The target is a toxin of the RelE/ParE family, from a type II toxin-antitoxin system in an unclassified Asticcacaulis bacterium; the sequence used may be just one domain of it. The site lies mostly on helices, where nonpolar side chains sit among charged and polar ones, and extends onto a neighbouring strand.

Target sequence: MTAKLLAQARADMRQAFNFIRAENPQAADNLITAIQKSISLIETKPFIGRFDPEDNTREWSIPRWPYVIVYRVRGENIDVLRVWHTRRDRFSDN

The binder was a nanobody, numbered here sequentially along its chain, as is the target.

Starting nanobody: QVQLVESGGGLVQAGGSLRLSCAASRSISDFLLMGWYRQAPGKQRELVADIWIGGITNYADSVKGRFTIARDNAKNTAYLQMNSLKPEDTAVYYCNAEDAENPDEELWGQGTQVTVSS

The two are predicted to dock like this:
């Protein structure tokens, strides 16, 4: 399966990267690498994320980072919808 | 200021290939992403492909499997290999980049025409 970053997920990744980079450029690069590794895992094991039946989405917590990937399996494709911080992004967006 | 210069566009028959290049005027190692958008007459500009720092790539559904994006930090250049071209791929292709040091500035090339004849 092949993952596609939707517009909101791309915006989320920009925001997270720039926020972290202001204090630690190396950590910001490491986050993008961790996101890449998680996307590759999801491409191999699409149903590994916790299912949310209300939205027909799945969540994968990025190991050792306070971020989750929200995605949807669509046939042979995976849509990455959001890359959220586990506390601030969800709370702030409400 | 960073300048982006596209090259490699042109006229090609359906089924043919082209390789677009986007050369930056300085190091691209700190760019969060580089990529291409395209705009056909009467249509909105659409993302074709991008490549992020760390190597994540993203493709429009209409080009997936036919186009391949890559970046070469040593040459400060991104490449779009376009195979199995269709008339529907006819558009002006614009290089785009986001500099992590200055994310609010729009970095765009001047555009290169790709024309695919039947």
């Amino acid at each position: 399966m092949t993952a596609k970053l939707l517009a909101q997920a791309r915006a989320d990744m920009r925001q997270a990267f720039n926020f972290i980079r202001a204090e630690n450029p190396q950590a910001a690069d490491n986050l993008i690498t961790a996101i890449q590794k998680s996307i590759s895992l999801i491409e191999t094991k699409p149903f590994i994320g916790r299912f949310d039946p209300e939205d027909n989405t799945r969540e994968w917590s990025i190991p050792r980072w306070p971020y989750v990937i929200v995605y949807r399996v669509r046939g042979e494709n995976i849509d990455v919808l959001r890359v959220w911080h586990t506390r601030r992004d969800r709370f702030s967006d409400n | 200021q960073v300048q982006l210069v596209e090259s490699g566009g042109g006229l090609v028959q359906a089924g043919g290939s082209l390789r677009l290049s986007c050369a930056a005027s300085r190091s691209i190692s700190d760019f969060l992403l580089m990529g291409w958008y395209r705009q056909a007459p009467g249509k909105q500009r659409e993302l074709v492909a991008d490549i992020w720092i760390g190597g994540i790539t993203n493709y429009a559904d209409s080009v997936k499997g036919r186009f391949t994006i890559a970046r070469d930090n040593a040459k400060n250049t991104a490449y779009l290999q376009m195979n199995s071209l269709k008339p529907e791929d006819t558009a002006v292709y614009y290089c785009n980049a986001e500099d992590a040091e200055n994310p609010d500035e729009e970095l765009w090339g001047q555009g290169t025409q790709v024309t695919v004849s039947s």

At the start, the nanobody's CDR1 and CDR2 loops lay against a stretch of the target that included M13, F17, I32 and I35, while CDR3 reached the target's R14, N18 and R21. Acidic nanobody residues paired with several of the target's basic ones. All structures and outcomes below are predictions from a structural model, and none was measured.

## Mutant 1: A100K

The nanobody's A100, in CDR3, rested against the target's F17 and R21. Changing it to lysine probably improved binding. K100 kept the F17 contact, hydrogen bonded through its backbone to R21 and formed a salt bridge with the target's D29. Lysine seems suited to this spot because its hydrocarbon stem can lie along an aromatic ring while its charged tip reaches an acid. A100K was carried forward.

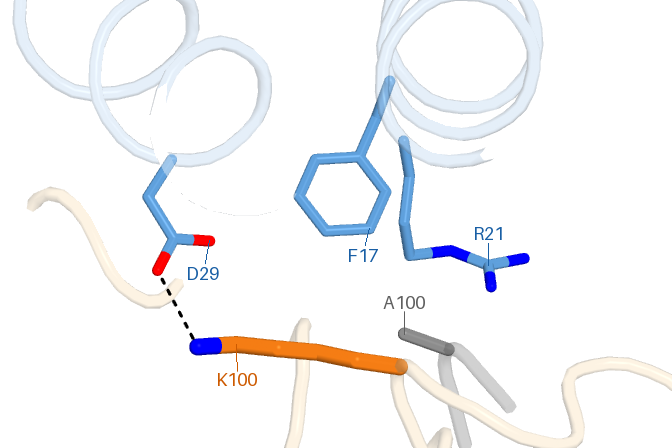
A100K near the target's F17, R21 and D29, with the old side chain in gray, the new one in orange and target residues in blue. Here and below, any dashes link polar atoms that lie close in one sampled model; the text follows the consensus of the predictions, so the two can differ.

## Mutant 2: I53M

In CDR2, I53 now sat against the target's D29 and I32. The prediction for I53M came out about level with the best design so far. Methionine touched the same two residues, suggesting that a flexible nonpolar chain could do the job of a branched one. Isoleucine stayed.

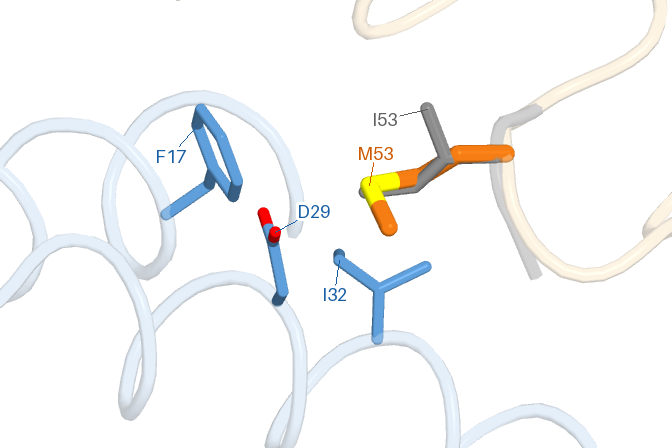
I53M beside the target's F17, D29 and I32.

## Mutant 3: K100P

This mutation put proline in place of the lysine that touched the target's F17, R21 and D29. With K100P, the modelled complex seemed more loosely bound. Proline kept the backbone hydrogen bond and leaned on R21, but the F17 contact and the D29 salt bridge were gone. A short, uncharged ring presumably could not replace lysine's reach, and K100 was kept.

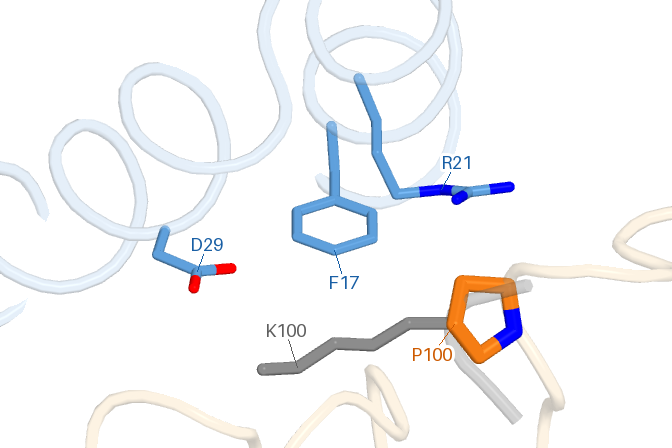
K100P with the target's F17, R21 and D29.

## Mutant 4: D104G

D104, in CDR3, had no consistent contact with the target. D104G was predicted to improve binding. Glycine itself only grazed the target's R14, but nearby the nanobody's E101 settled against the target's R21, and its P103 against F17. In CDR1, L32 gained a contact with the target's I32, although CDR2's W52 lost some packing. Glycine's flexible backbone may have let CDR3 seat itself better. The mutation joined A100K in the best design so far.

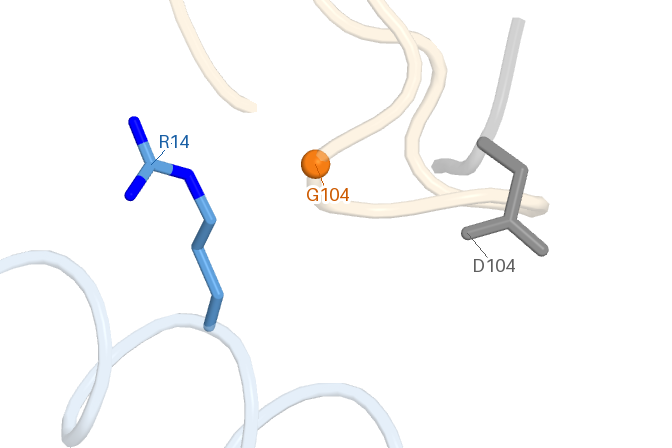
D104G and the target's R14, with the old binder laid onto the new pose.

## Mutant 5: K100A

Position 100 went back to alanine, replacing the lysine that spanned the target's F17, R21 and D29. The model placed K100A far below the best design so far. Alanine still touched F17 and R21, but made neither the salt bridge nor the hydrogen bond, and the new packing by the nanobody's E101 and P103 disappeared. This suggests that lysine, which stayed, helped anchor the whole loop.

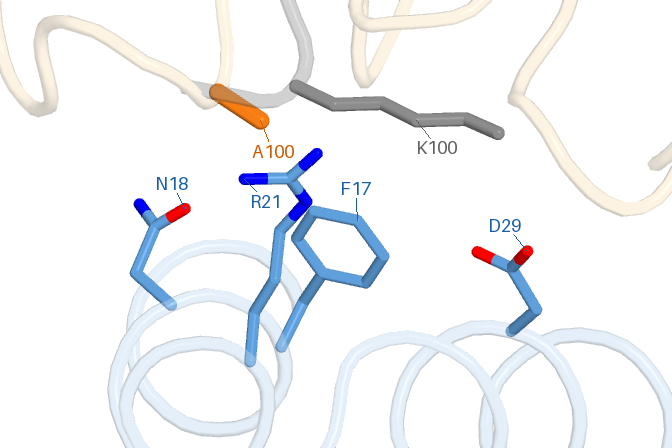
K100A among the target's F17, N18, R21 and D29.

## Mutant 6: I53L

The nanobody's I53, lying against the target's D29 and I32, was swapped for its isomer leucine. With I53L, the predicted complex seemed about as tightly bound as before. Both contacts remained, so the exact branching apparently mattered little here. The mutation was not adopted.

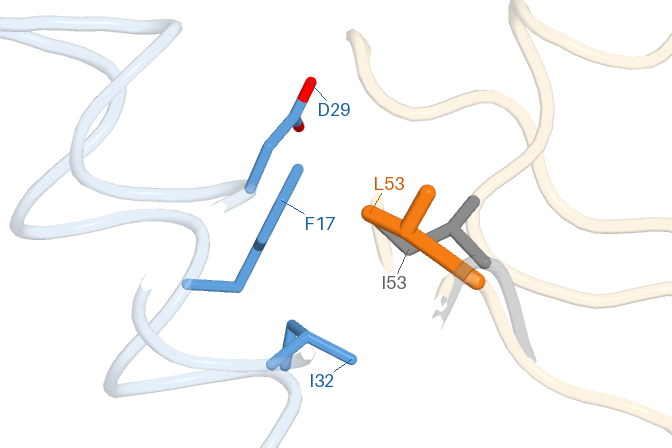
I53L beside the target's F17, D29 and I32.

## Mutant 7: L32F/I53L

The nanobody's L32 nestled against the target's F17 and I32, and its I53 against the target's D29 and I32. L32F/I53L was predicted to weaken binding greatly. F32 touched the target's R14 and F17, L53 touched only D29, and neither reached the target's I32. Since I53L alone had been neutral, the bulkier ring at position 32 was the likelier cause. Both mutations were dropped.

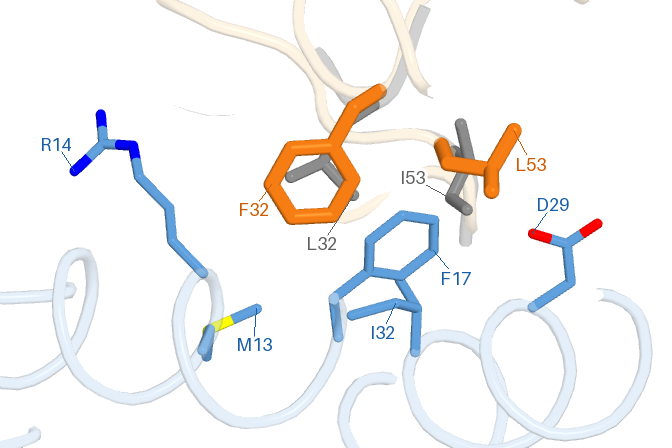
L32F/I53L with the target's M13, R14, F17, D29 and I32.

## Mutant 8: I56E/E98R

I56, in CDR2, covered the target's L5, I35, Q36 and I39, while E98, in CDR3, formed a salt bridge with the target's R14. The prediction put I56E/E98R far below the best design so far. The nanobody took up a different pose, with E56 against R14 and R98 touching the target's F17 and pairing with D29. Putting an acid on a largely nonpolar patch could have been costly, as could facing one arginine with another, but the two effects could not be separated. Neither mutation was kept.

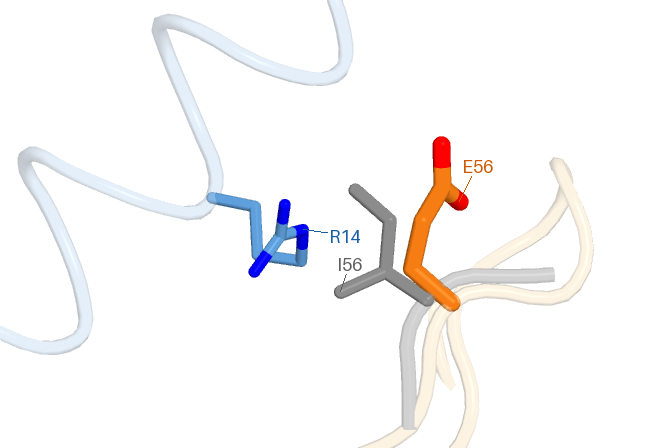
I56E and the target's R14, with the old binder laid onto the new pose.

## Mutant 9: L32Y/Y59R

The nanobody's L32 contacted the target's F17 and I32, whereas Y59, in CDR2, only brushed the target's K4. With L32Y/Y59R, the modelled complex seemed much more loosely bound. No reliable pose emerged, so there were no contacts to explain the result, and neither mutation could be singled out. Both were discarded.

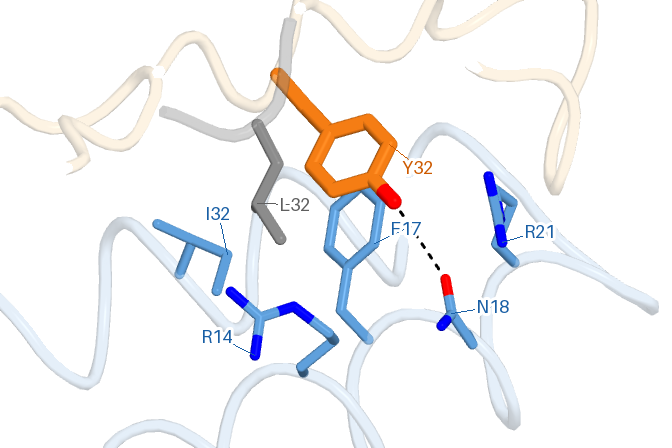
L32Y with the target's R14, F17, N18, R21 and I32.

## Mutant 10: L32F

This time phenylalanine alone replaced the leucine lying against the target's F17 and I32. L32F probably impaired binding by a wide margin. The ring kept both contacts and added the target's R14, but in CDR3, E101 no longer packed against the target's R21, nor P103 against F17. The larger side chain may have won its extra contact by unsettling the neighbouring loop. L32 stayed.

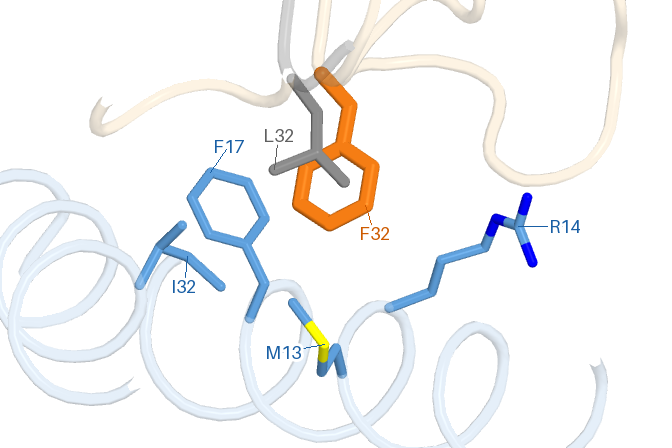
L32F among the target's M13, R14, F17 and I32.

## Mutant 11: D50T

D50, in CDR2, formed a salt bridge with the target's R10. The computed result for D50T fell below the best design so far. Threonine made no lasting contact with the target, and some CDR3 packing was lost too. A neutral hydroxyl was presumably a poor substitute for a carboxylate opposite arginine, and D50 was retained.

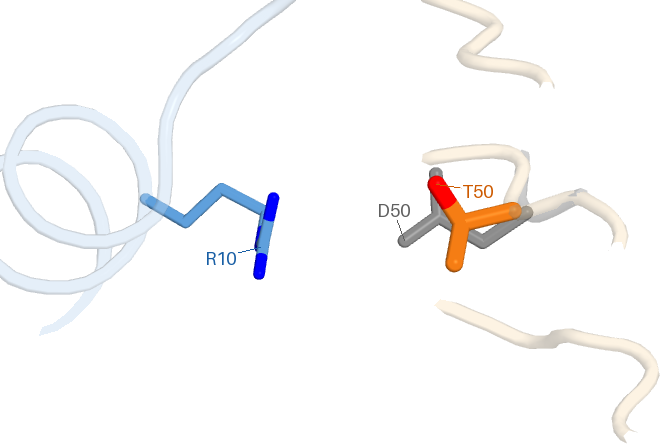
D50T and the target's R10.

## Mutant 12: P103R

P103, in CDR3, was tucked against the target's R14, F17 and N18. With P103R, the predicted complex seemed less tightly bound. Arginine found no steady partner, and the nanobody's E101 lost its packing on the target's R21. Proline's compact ring probably supplied both a snug surface and a fixed bend in the loop, so losing it may have cost both. It stayed in place.

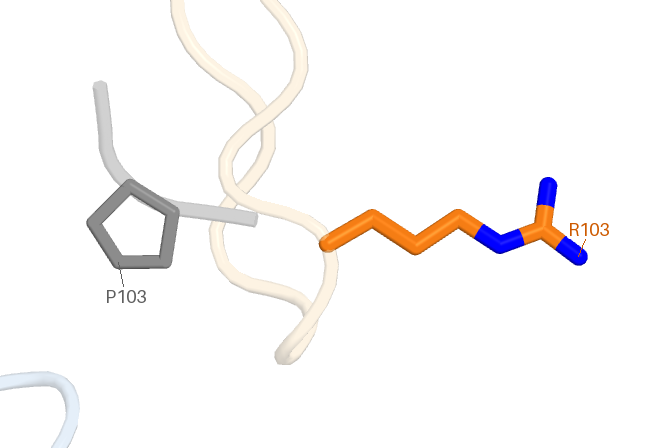
P103R, with the old binder laid onto the new pose and no target residue close enough to be drawn.

## Mutant 13: L32M

Methionine was next to replace the nanobody's L32 against the target's F17 and I32. L32M was expected to impair binding severely. M32 touched the target's R14 and F17 but missed I32, and CDR3 lost the same packing as with L32F. Aromatic bulk was therefore unlikely to be the whole problem: this spot seemed to need leucine's particular shape. Leucine was kept.

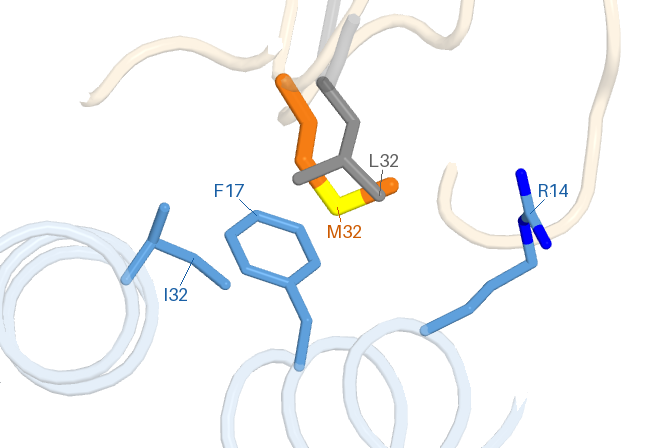
L32M with the target's R14, F17 and I32.

## Mutant 14: D50S

Serine replaced the nanobody aspartate paired with the target's R10. The model placed D50S below the best design so far. Like threonine, serine made no steady contact, and new CDR2 contacts with the target's L5 and Q36 did not make up the difference. CDR3 packing survived this time, pointing to the missing salt bridge as the shared cause. D50 remained.

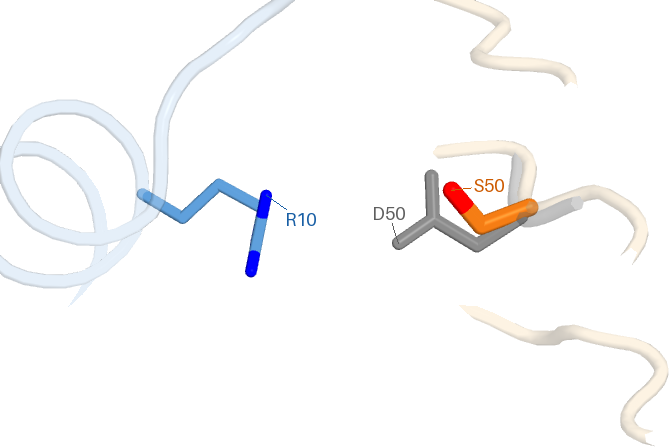
D50S and the target's R10.

## Mutant 15: G54A/E106Q

G54, in CDR2, only skimmed the target's I32, T33 and Q36, and E106, in CDR3, had no regular contact. With G54A/E106Q, the modelled complex seemed more tightly bound. Alanine's methyl group packed against the target's I32 and T33, while Q106 still made no steady contact. Filling a small gap is a plausible explanation, but removing a negative charge may also have helped, and neither mutation was tried alone. Both were carried forward.

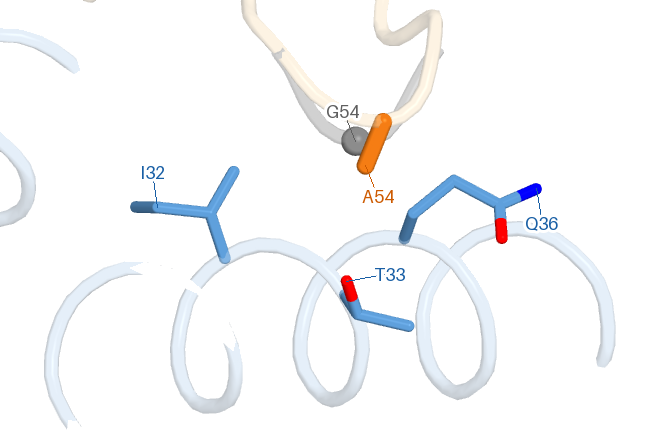
G54A beside the target's I32, T33 and Q36.

## Mutant 16: I53F/P103D

The nanobody's I53 touched the target's D29 and I32, and its P103 touched the target's R14, F17 and N18. I53F/P103D was predicted to weaken binding greatly. F53 kept both contacts, but D103 held none, and the nanobody's L32 slipped off the target's I32. Losing proline fits the P103R result, though crowding by phenylalanine may have contributed. Both mutations were dropped.

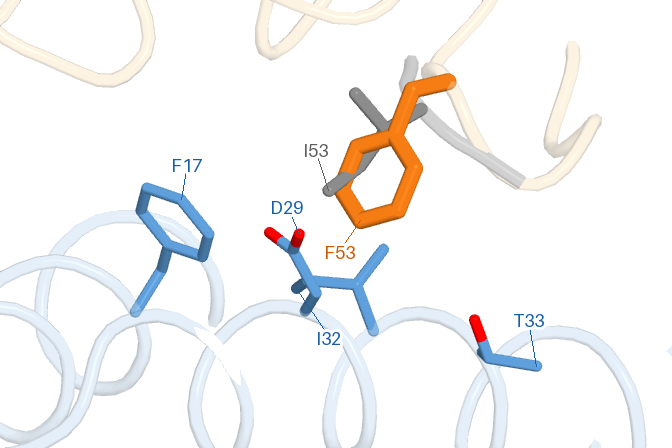
I53F with the target's F17, D29, I32 and T33.

## Mutant 17: P103E

Glutamate replaced the nanobody proline resting on the target's R14, F17 and N18. The prediction for P103E fell below the best design so far. Despite its opposite charge, glutamate did not pair with R14, nor did it hold any other contact. With both positive and negative replacements faring worse, proline's shape and rigidity were the likely assets, and it was kept.

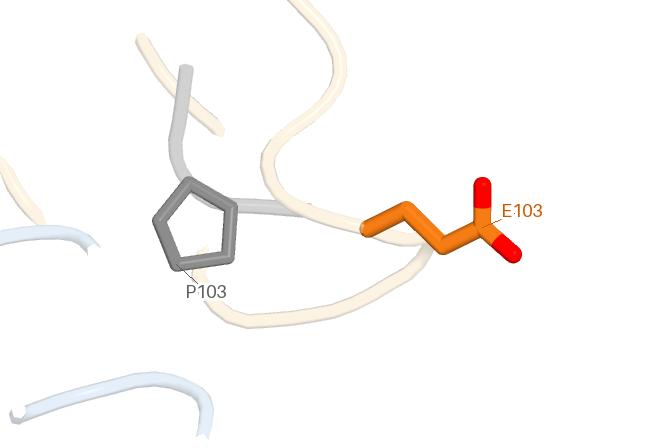
P103E, with the old binder laid onto the new pose and no target residue near enough to be drawn.

## What this target wants

The best design overall was mutant 15, carrying G54A/A100K/D104G/E106Q. It was predicted to bind far better than the starting nanobody, with a confidently modelled interface.

Final nanobody: QVQLVESGGGLVQAGGSLRLSCAASRSISDFLLMGWYRQAPGKQRELVADIWIAGITNYADSVKGRFTIARDNAKNTAYLQMNSLKPEDTAVYYCNAEDKENPGEQLWGQGTQVTVSS

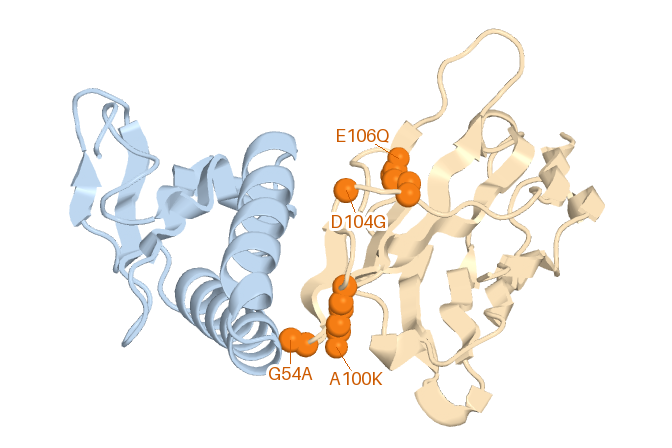
The whole final complex, with the target in pale blue, the nanobody in pale orange and the side chains that differ from the start as orange spheres.

The predictions favored close-fitting nonpolar side chains around the target's F17 and I32: leucine at nanobody position 32, proline at 103, and isoleucine, leucine or methionine at 53. Around these they favored complementary charges, with the nanobody's K100 facing the target's D29 and its D50 facing R10. Glycine was preferred to aspartate at nanobody position 104, and A54 and Q106 were favored as a pair.

The final model also paired the nanobody's E98, E101 and D61 with the target's R14, R21 and K4, respectively. The nanobody's W52 lay on the target's R10 and M13, its I56 on Q36, and its N58 hydrogen bonded to the backbone of L5. None of these was mutated alone, so their individual worth remains uncertain.

On the nanobody, the predictions argued against phenylalanine or methionine at 32, short uncharged residues at 100, neutral hydroxyls at 50, charged replacements for P103, and the combinations I56E/E98R and L32Y/Y59R. They tended to favor designs that kept the salt bridges intact and CDR3 seated against the target's F17 and R21.